Target, a DUF2470 domain-containing protein: MSAPDAPAAFMAADPSAAERIRSVLARAQSLSLTMDGHRHDLVGGHTIDDRGRLTLHPPAGSPPVTQAASAPGGAVAAALLEFTDIAATSVRDRVRARVTLSGRLTRTHDSGLRLDTERATLETAAGTVTVGRDELVLAEADPLAVHEAAMLTHLADAHDDVVTRLTRLAEPRLLHGVVRVQPLALDRHGITLRCEYARGHRDVRILFPAPVREPGQAGEQIRHLLAAARACPHHRRVPPARLTGRQ

Starting design, a 70-residue minibinder: MKERAKRFLKRVGIDPSKFTDKELADIEYMLENVKTRDDARYLLEVIGIALKSSKFYVITDEQIEEFKRE

Predicted structure:
Amino acid sequence: MSAPDAPAAFMAADPSAAERIRSVLARAQSLSLTMDGHRHDLVGGHTIDDRGRLTLHPPAGSPPVTQAASAPGGAVAAALLEFTDIAATSVRDRVRARVTLSGRLTRTHDSGLRLDTERATLETAAGTVTVGRDELVLAEADPLAVHEAAMLTHLADAHDDVVTRLTRLAEPRLLHGVVRVQPLALDRHGITLRCEYARGHRDVRILFPAPVREPGQAGEQIRHLLAAARACPHHRRVPPARLTGRQ
Amino acid sequence: MKERAKRFLKRVGIDPSKFTDKELADIEYMLENVKTRDDARYLLEVIGIALKSSKFYVITDEQIEEFKRE
């Protein structure tokens, strides 16, 4: 039995591309559907089962249903779906990722449109990664995915002090020239803060001491991070943003 | 400040009192910056997040032009 690769084990706190895709699909509230060059922008009404299989539930008689009904054999061979991962907080450069699914779209008995996904692409600032059907089936969305928006907005609205204190765990160089820090993302392994400068931004990922398995455990992990920040004497504080003005 | 957001919400049949002041300011900012179909879809997604709505509907070209109207 061989030991696991130490860099791979250390990187276990970074979600796989497939997990990130499943998480975007779980929290997205809208999508763009392209069939035969025709684009439909749809809000609400998709579902995803425990194997990552996506079904759209358009209103009867709506344009996507009418177009799909005209397809030979009741199937669209090369449907494209695009999901955009929009931060729940009013951060600069709010699009966190884009997910594109491609595959065969068929009608269901209940007037739904089911996607047989052949390929999925995750696009982030770091680049583009493509995963196949098997990888998506084996992955699961982050357990916080559907709760993330409420947690982030709660932090931003009611707990500015918590966000400010968490910045003590960031590398001090990242805080030079910061005008605003906002919560950007939250997953089972940690919280990501966006440090906004006069121009541009940098993101800081702060890992929880233990991964969250259920949404109710996030507060406990945040409290552990706050205790760690308090135990670091002489840590440089985040400079106040002009909107929050300190000094 | 949030008057455009309140007018927009009333025009599309959504009660503005369902939103906090921060949410209204967010919608206001996004409305000021709607230029493309993508921008319009993103705005509707933010509204849906705030309302916790899951109703399905299709965005029409007419609705997109309505988003740009002050």

The target site combines a strand running through D41, L42 and V43, a neighboring surface around S30, T84 and I86, and the charged side chains R39, E82, R94 and R98. The binder meets it mainly with its third helix, the following loop and a short strand. All structures and outcomes here are computed, and none is measured. Each trial alters the working design, the best variant so far.

What happens with R41H/V58N, in the third helix and the strand?

Prediction: A large predicted loss. Binder R41 forms a salt bridge with target D41 and hydrogen bonds to S30 and T84, while V58 rests against target L42 and P64. The variant cannot be placed reliably, so neither swap can be singled out.

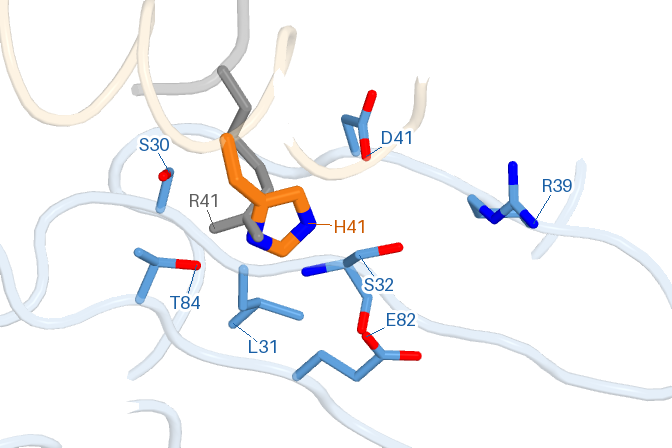
R41H near target S30, D41 and T84, with the old side chain gray, the new one orange and target residues blue. In every panel, a dashed line is a polar contact in that particular model; the text follows the consensus of the predictions, so the two can differ.

How does D26I/K55M fare?

Prediction: Predicted affinity decreases sharply, and no dependable pose emerges. D26, in the binder's second helix, pairs with target R94, whereas loop residue K55 only grazes target V43 and G44. Isoleucine cannot keep that salt bridge, which may contribute.

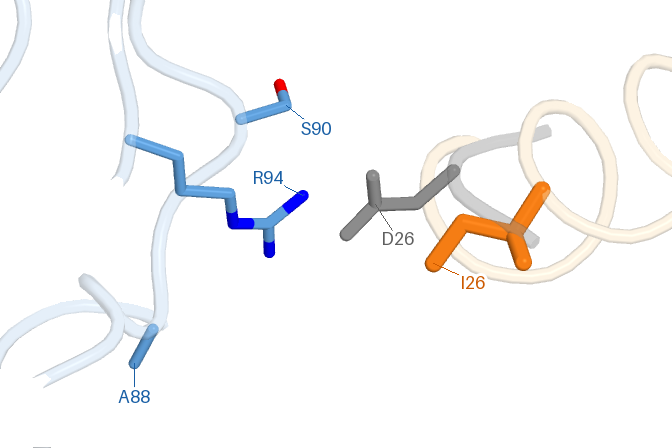
D26I laid onto the earlier pose, beside target A88, S90 and R94.

What about K55A/V58I?

Prediction: Predicted affinity decreases. The binder adopts a different pose in which neither new residue keeps steady contact. The fit against target L42 and P64 may be sensitive to size, though this trial does not separate the swaps.

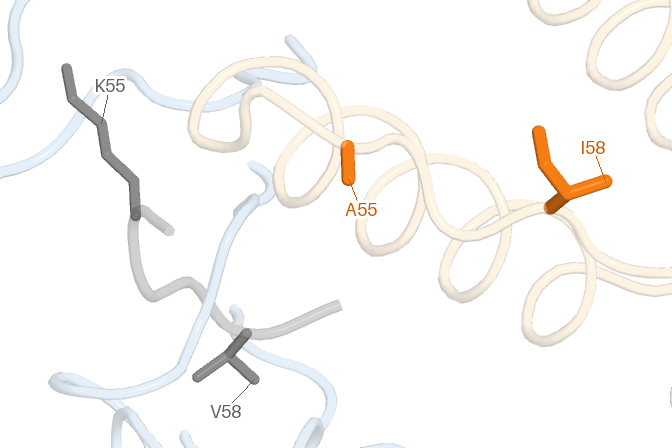
K55A/V58I, with the old binder laid onto the new pose and no target residue close enough to draw.

What does Y57M/V58K do in the binder's strand?

Prediction: It brings a predicted loss and leaves the pose uncertain. Binder Y57 pairs backbone to backbone with target V43 and lies against it. Both swaps remove good strand formers, and lysine puts a charge where valine meets nonpolar target residues; either effect could matter.

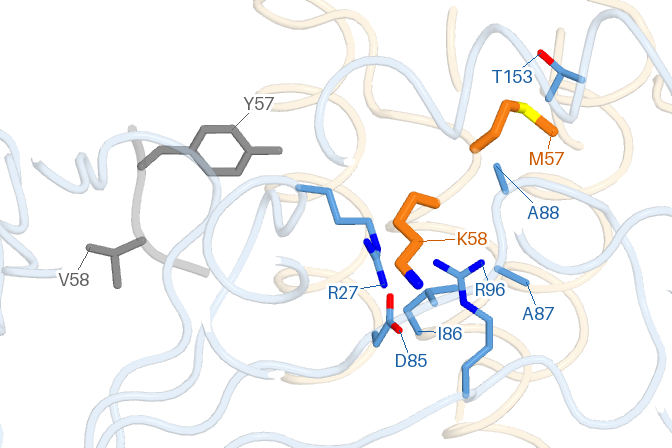
Y57M/V58K laid onto the earlier pose, with target R27, I86 and R96 among the residues drawn.

And L44I/E45L, in the third helix?

Prediction: The predicted loss is large, with no reliable placement. Binder L44 covers target V43, while E45 hydrogen bonds to target S30 and the backbone of Q29. A leucine side chain cannot make those bonds, and isoleucine branches close to the backbone, which may suit the helix less well.

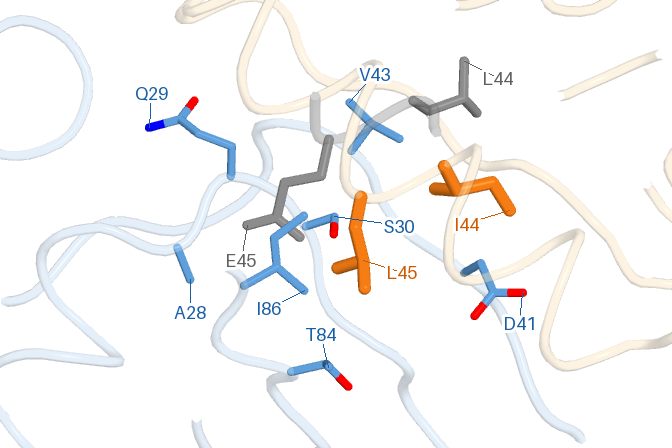
L44I/E45L near target Q29, S30 and V43.

What follows from D38L alone?

Prediction: A large predicted gain. In the third helix, D38 pairs with target R39 but also sits near the negative E82. Leucine only brushes target T84, V95 and R98, so relief of repulsion seems likelier than its own packing to explain the gain. Elsewhere, binder Y42, L44 and E45 pick up contacts with target R94, D41 and A28 respectively, although binder D26 and R41 lose their salt bridges. D38L enters the working design.

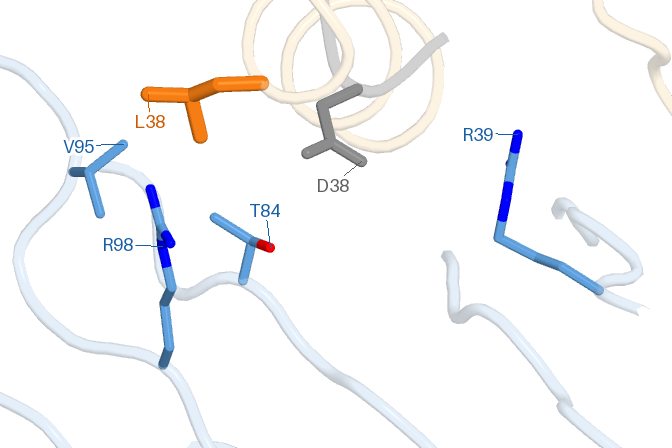
D38L among target R39, T84, V95 and R98.

How does the interface respond to L44Y?

Prediction: Predicted affinity decreases greatly. Leucine touches both target D41 and V43, while tyrosine keeps only V43. Binder Y42 and E45 also lose their new contacts, while others form, suggesting that the bulkier ring reseats the helix.

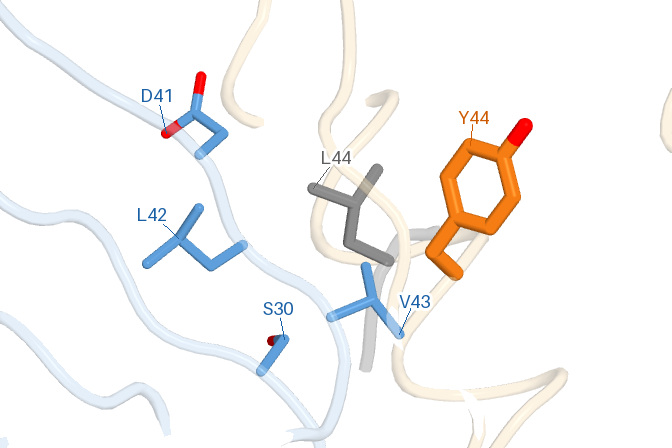
L44Y beside target S30, D41, L42 and V43.

What is the effect of E45Q?

Prediction: This trial gives a large predicted loss. Glutamine keeps the hydrogen bonds to target Q29 and S30 but no longer lies against A28 and I86, and binder R41 lets go of target S30. The charged carboxylate may be the stronger acceptor here.

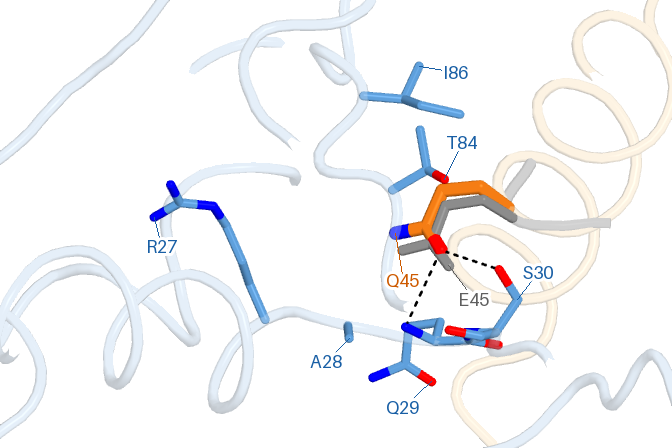
E45Q near target A28, Q29, S30 and I86.

Where does D26E/A40K lead?

Prediction: Predicted affinity increases. Neither old residue has a steady partner in the working design. The longer E26 reaches target R94, and K40, in the third helix, forms a salt bridge with target D41 despite the nearby positive R39. Either pairing could account for the gain, and both swaps are carried forward.

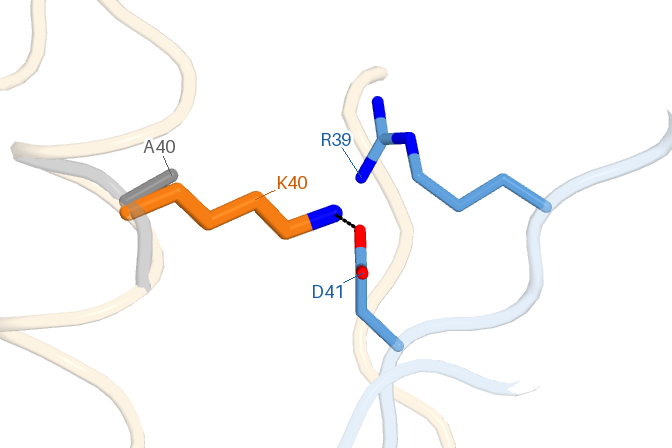
A40K beside target R39 and D41.

What if the binder's strand takes I59K?

Prediction: A steep predicted loss results. I59 shares a backbone hydrogen bond with target D41 and leans on V43, whereas lysine holds no steady contact. The pose shifts, breaking the links from binder E26 to target R94 and from binder S53 to target G45. A nonpolar side chain probably helps seat this strand.

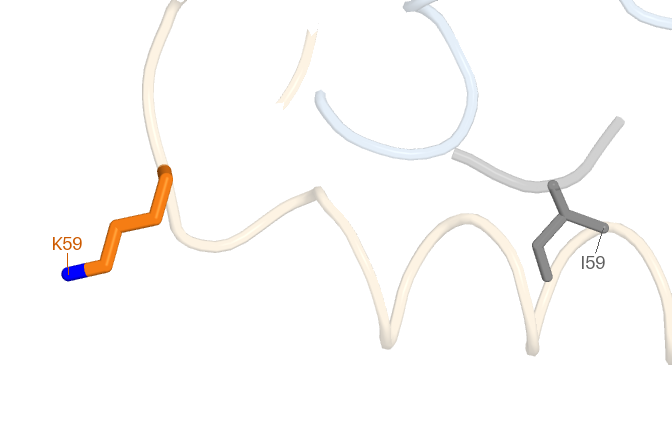
I59K, with the old binder laid onto the new pose and no target residue within drawing range.

How does G48Q/F56Y compare?

Prediction: Predicted affinity decreases markedly, and the pose is unresolved. Binder G48, in the third helix, lightly touches target Q29 and V43, while loop residue F56 nestles among target L31, L42, H46, L56 and H57. Either a new side chain or an added hydroxyl could crowd these spots.

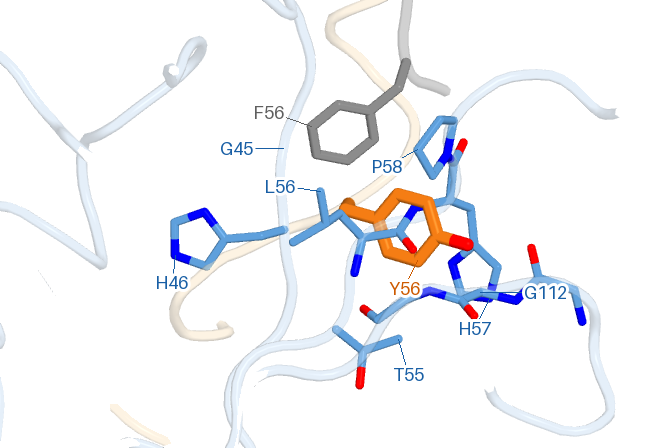
F56Y laid onto the earlier pose, near target G45, H46, L56 and H57.

What comes of L38D/Y42Q?

Prediction: A predicted gain. The restored aspartate now pairs with target R98, rather than sitting by R39 and E82, so its value seems to depend on its surroundings. Binder Q42 keeps tyrosine's contact with target I86 and trades R94 for V95, and binder I47 settles against target V43. The swaps join the working design together, their separate shares unknown.

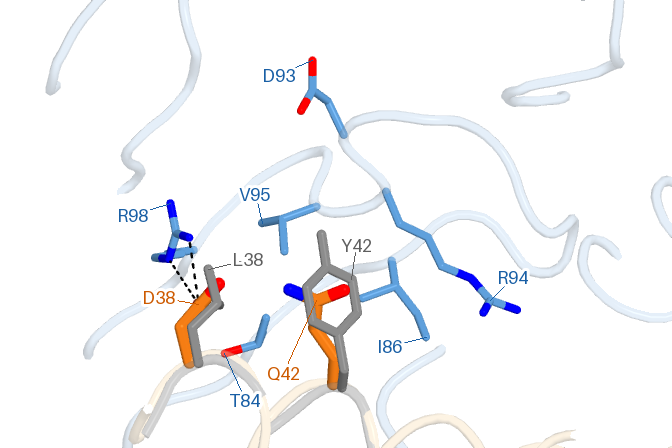
L38D/Y42Q near target I86, R94, V95 and R98.

What does R37K do, earlier in the same helix?

Prediction: Predicted affinity is about unchanged. Both side chains lie against target R39, so the like-charge pairing persists. The working design keeps R37.

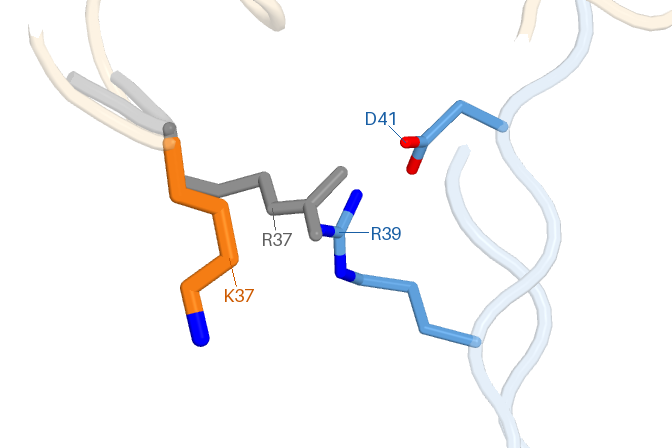
R37K beside target R39 and D41.

And Q42M?

Prediction: There is no clear predicted gain or loss. Methionine touches target R94 in place of I86 and V95, apparently an even exchange. Binder Q42 stays.

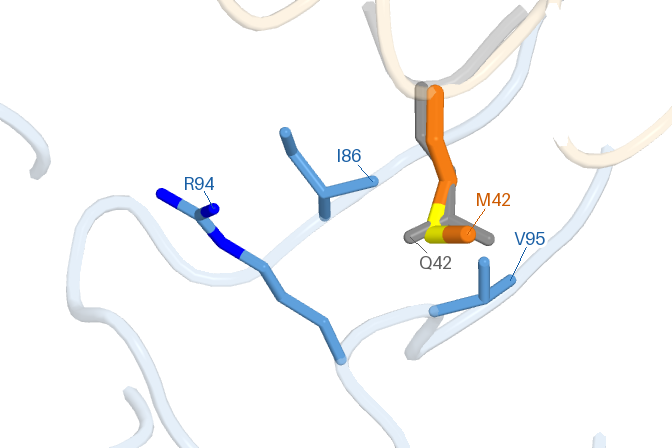
Q42M near target I86, R94 and V95.

What happens with G48Q/K52L?

Prediction: The predicted loss is large, and no trustworthy pose remains. Binder K52, in the loop, only skims target Q29. Both trials containing G48Q fare badly, hinting that there is little room beside target Q29 and V43, but neither isolates that swap.

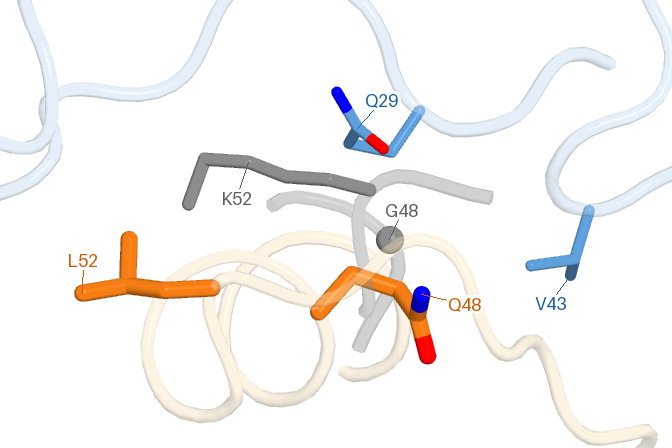
G48Q/K52L beside target Q29 and V43.

The best design overall carries D26E/A40K/Y42Q and shows a large predicted gain over the start, with a confidently modelled interface: MKERAKRFLKRVGIDPSKFTDKELAEIEYMLENVKTRDDKRQLLEVIGIALKSSKFYVITDEQIEEFKRE

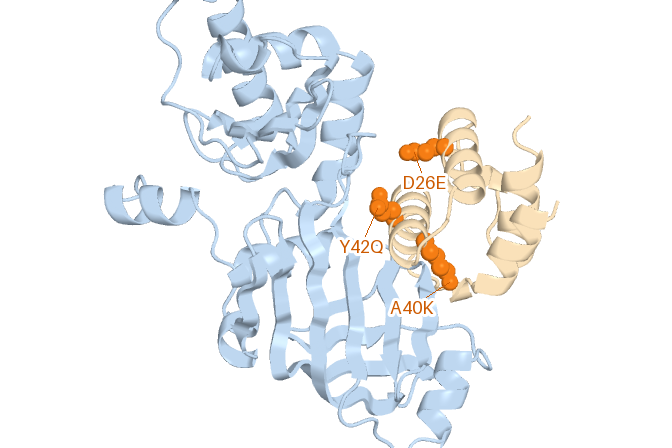
The whole final complex, target pale blue and binder pale orange, with the side chains of D26E/A40K/Y42Q as orange spheres.

What does this target want from a binder?

The predictions favor a strand at binder positions 57 to 59 that pairs with the backbone of target D41 and V43, supported by nonpolar side chains at binder L44, F56, V58 and I59. They also favor glutamate at binder position 45, facing target Q29 and S30. Single swaps support L44, E45 and I59 most directly; the case for R41, G48, F56 and V58 rests on paired swaps.

Around this core, the favored charges are complementary: binder E26, D38 and K40 meet target R94, R98 and D41 respectively. Binder position 38 can also take leucine, 37 accepts arginine or lysine, and 42 glutamine or methionine. The predictions argue against tyrosine at 44, a neutral amide at 45 and lysine at 59, and more tentatively against added bulk at 48 or an acid placed beside target E82.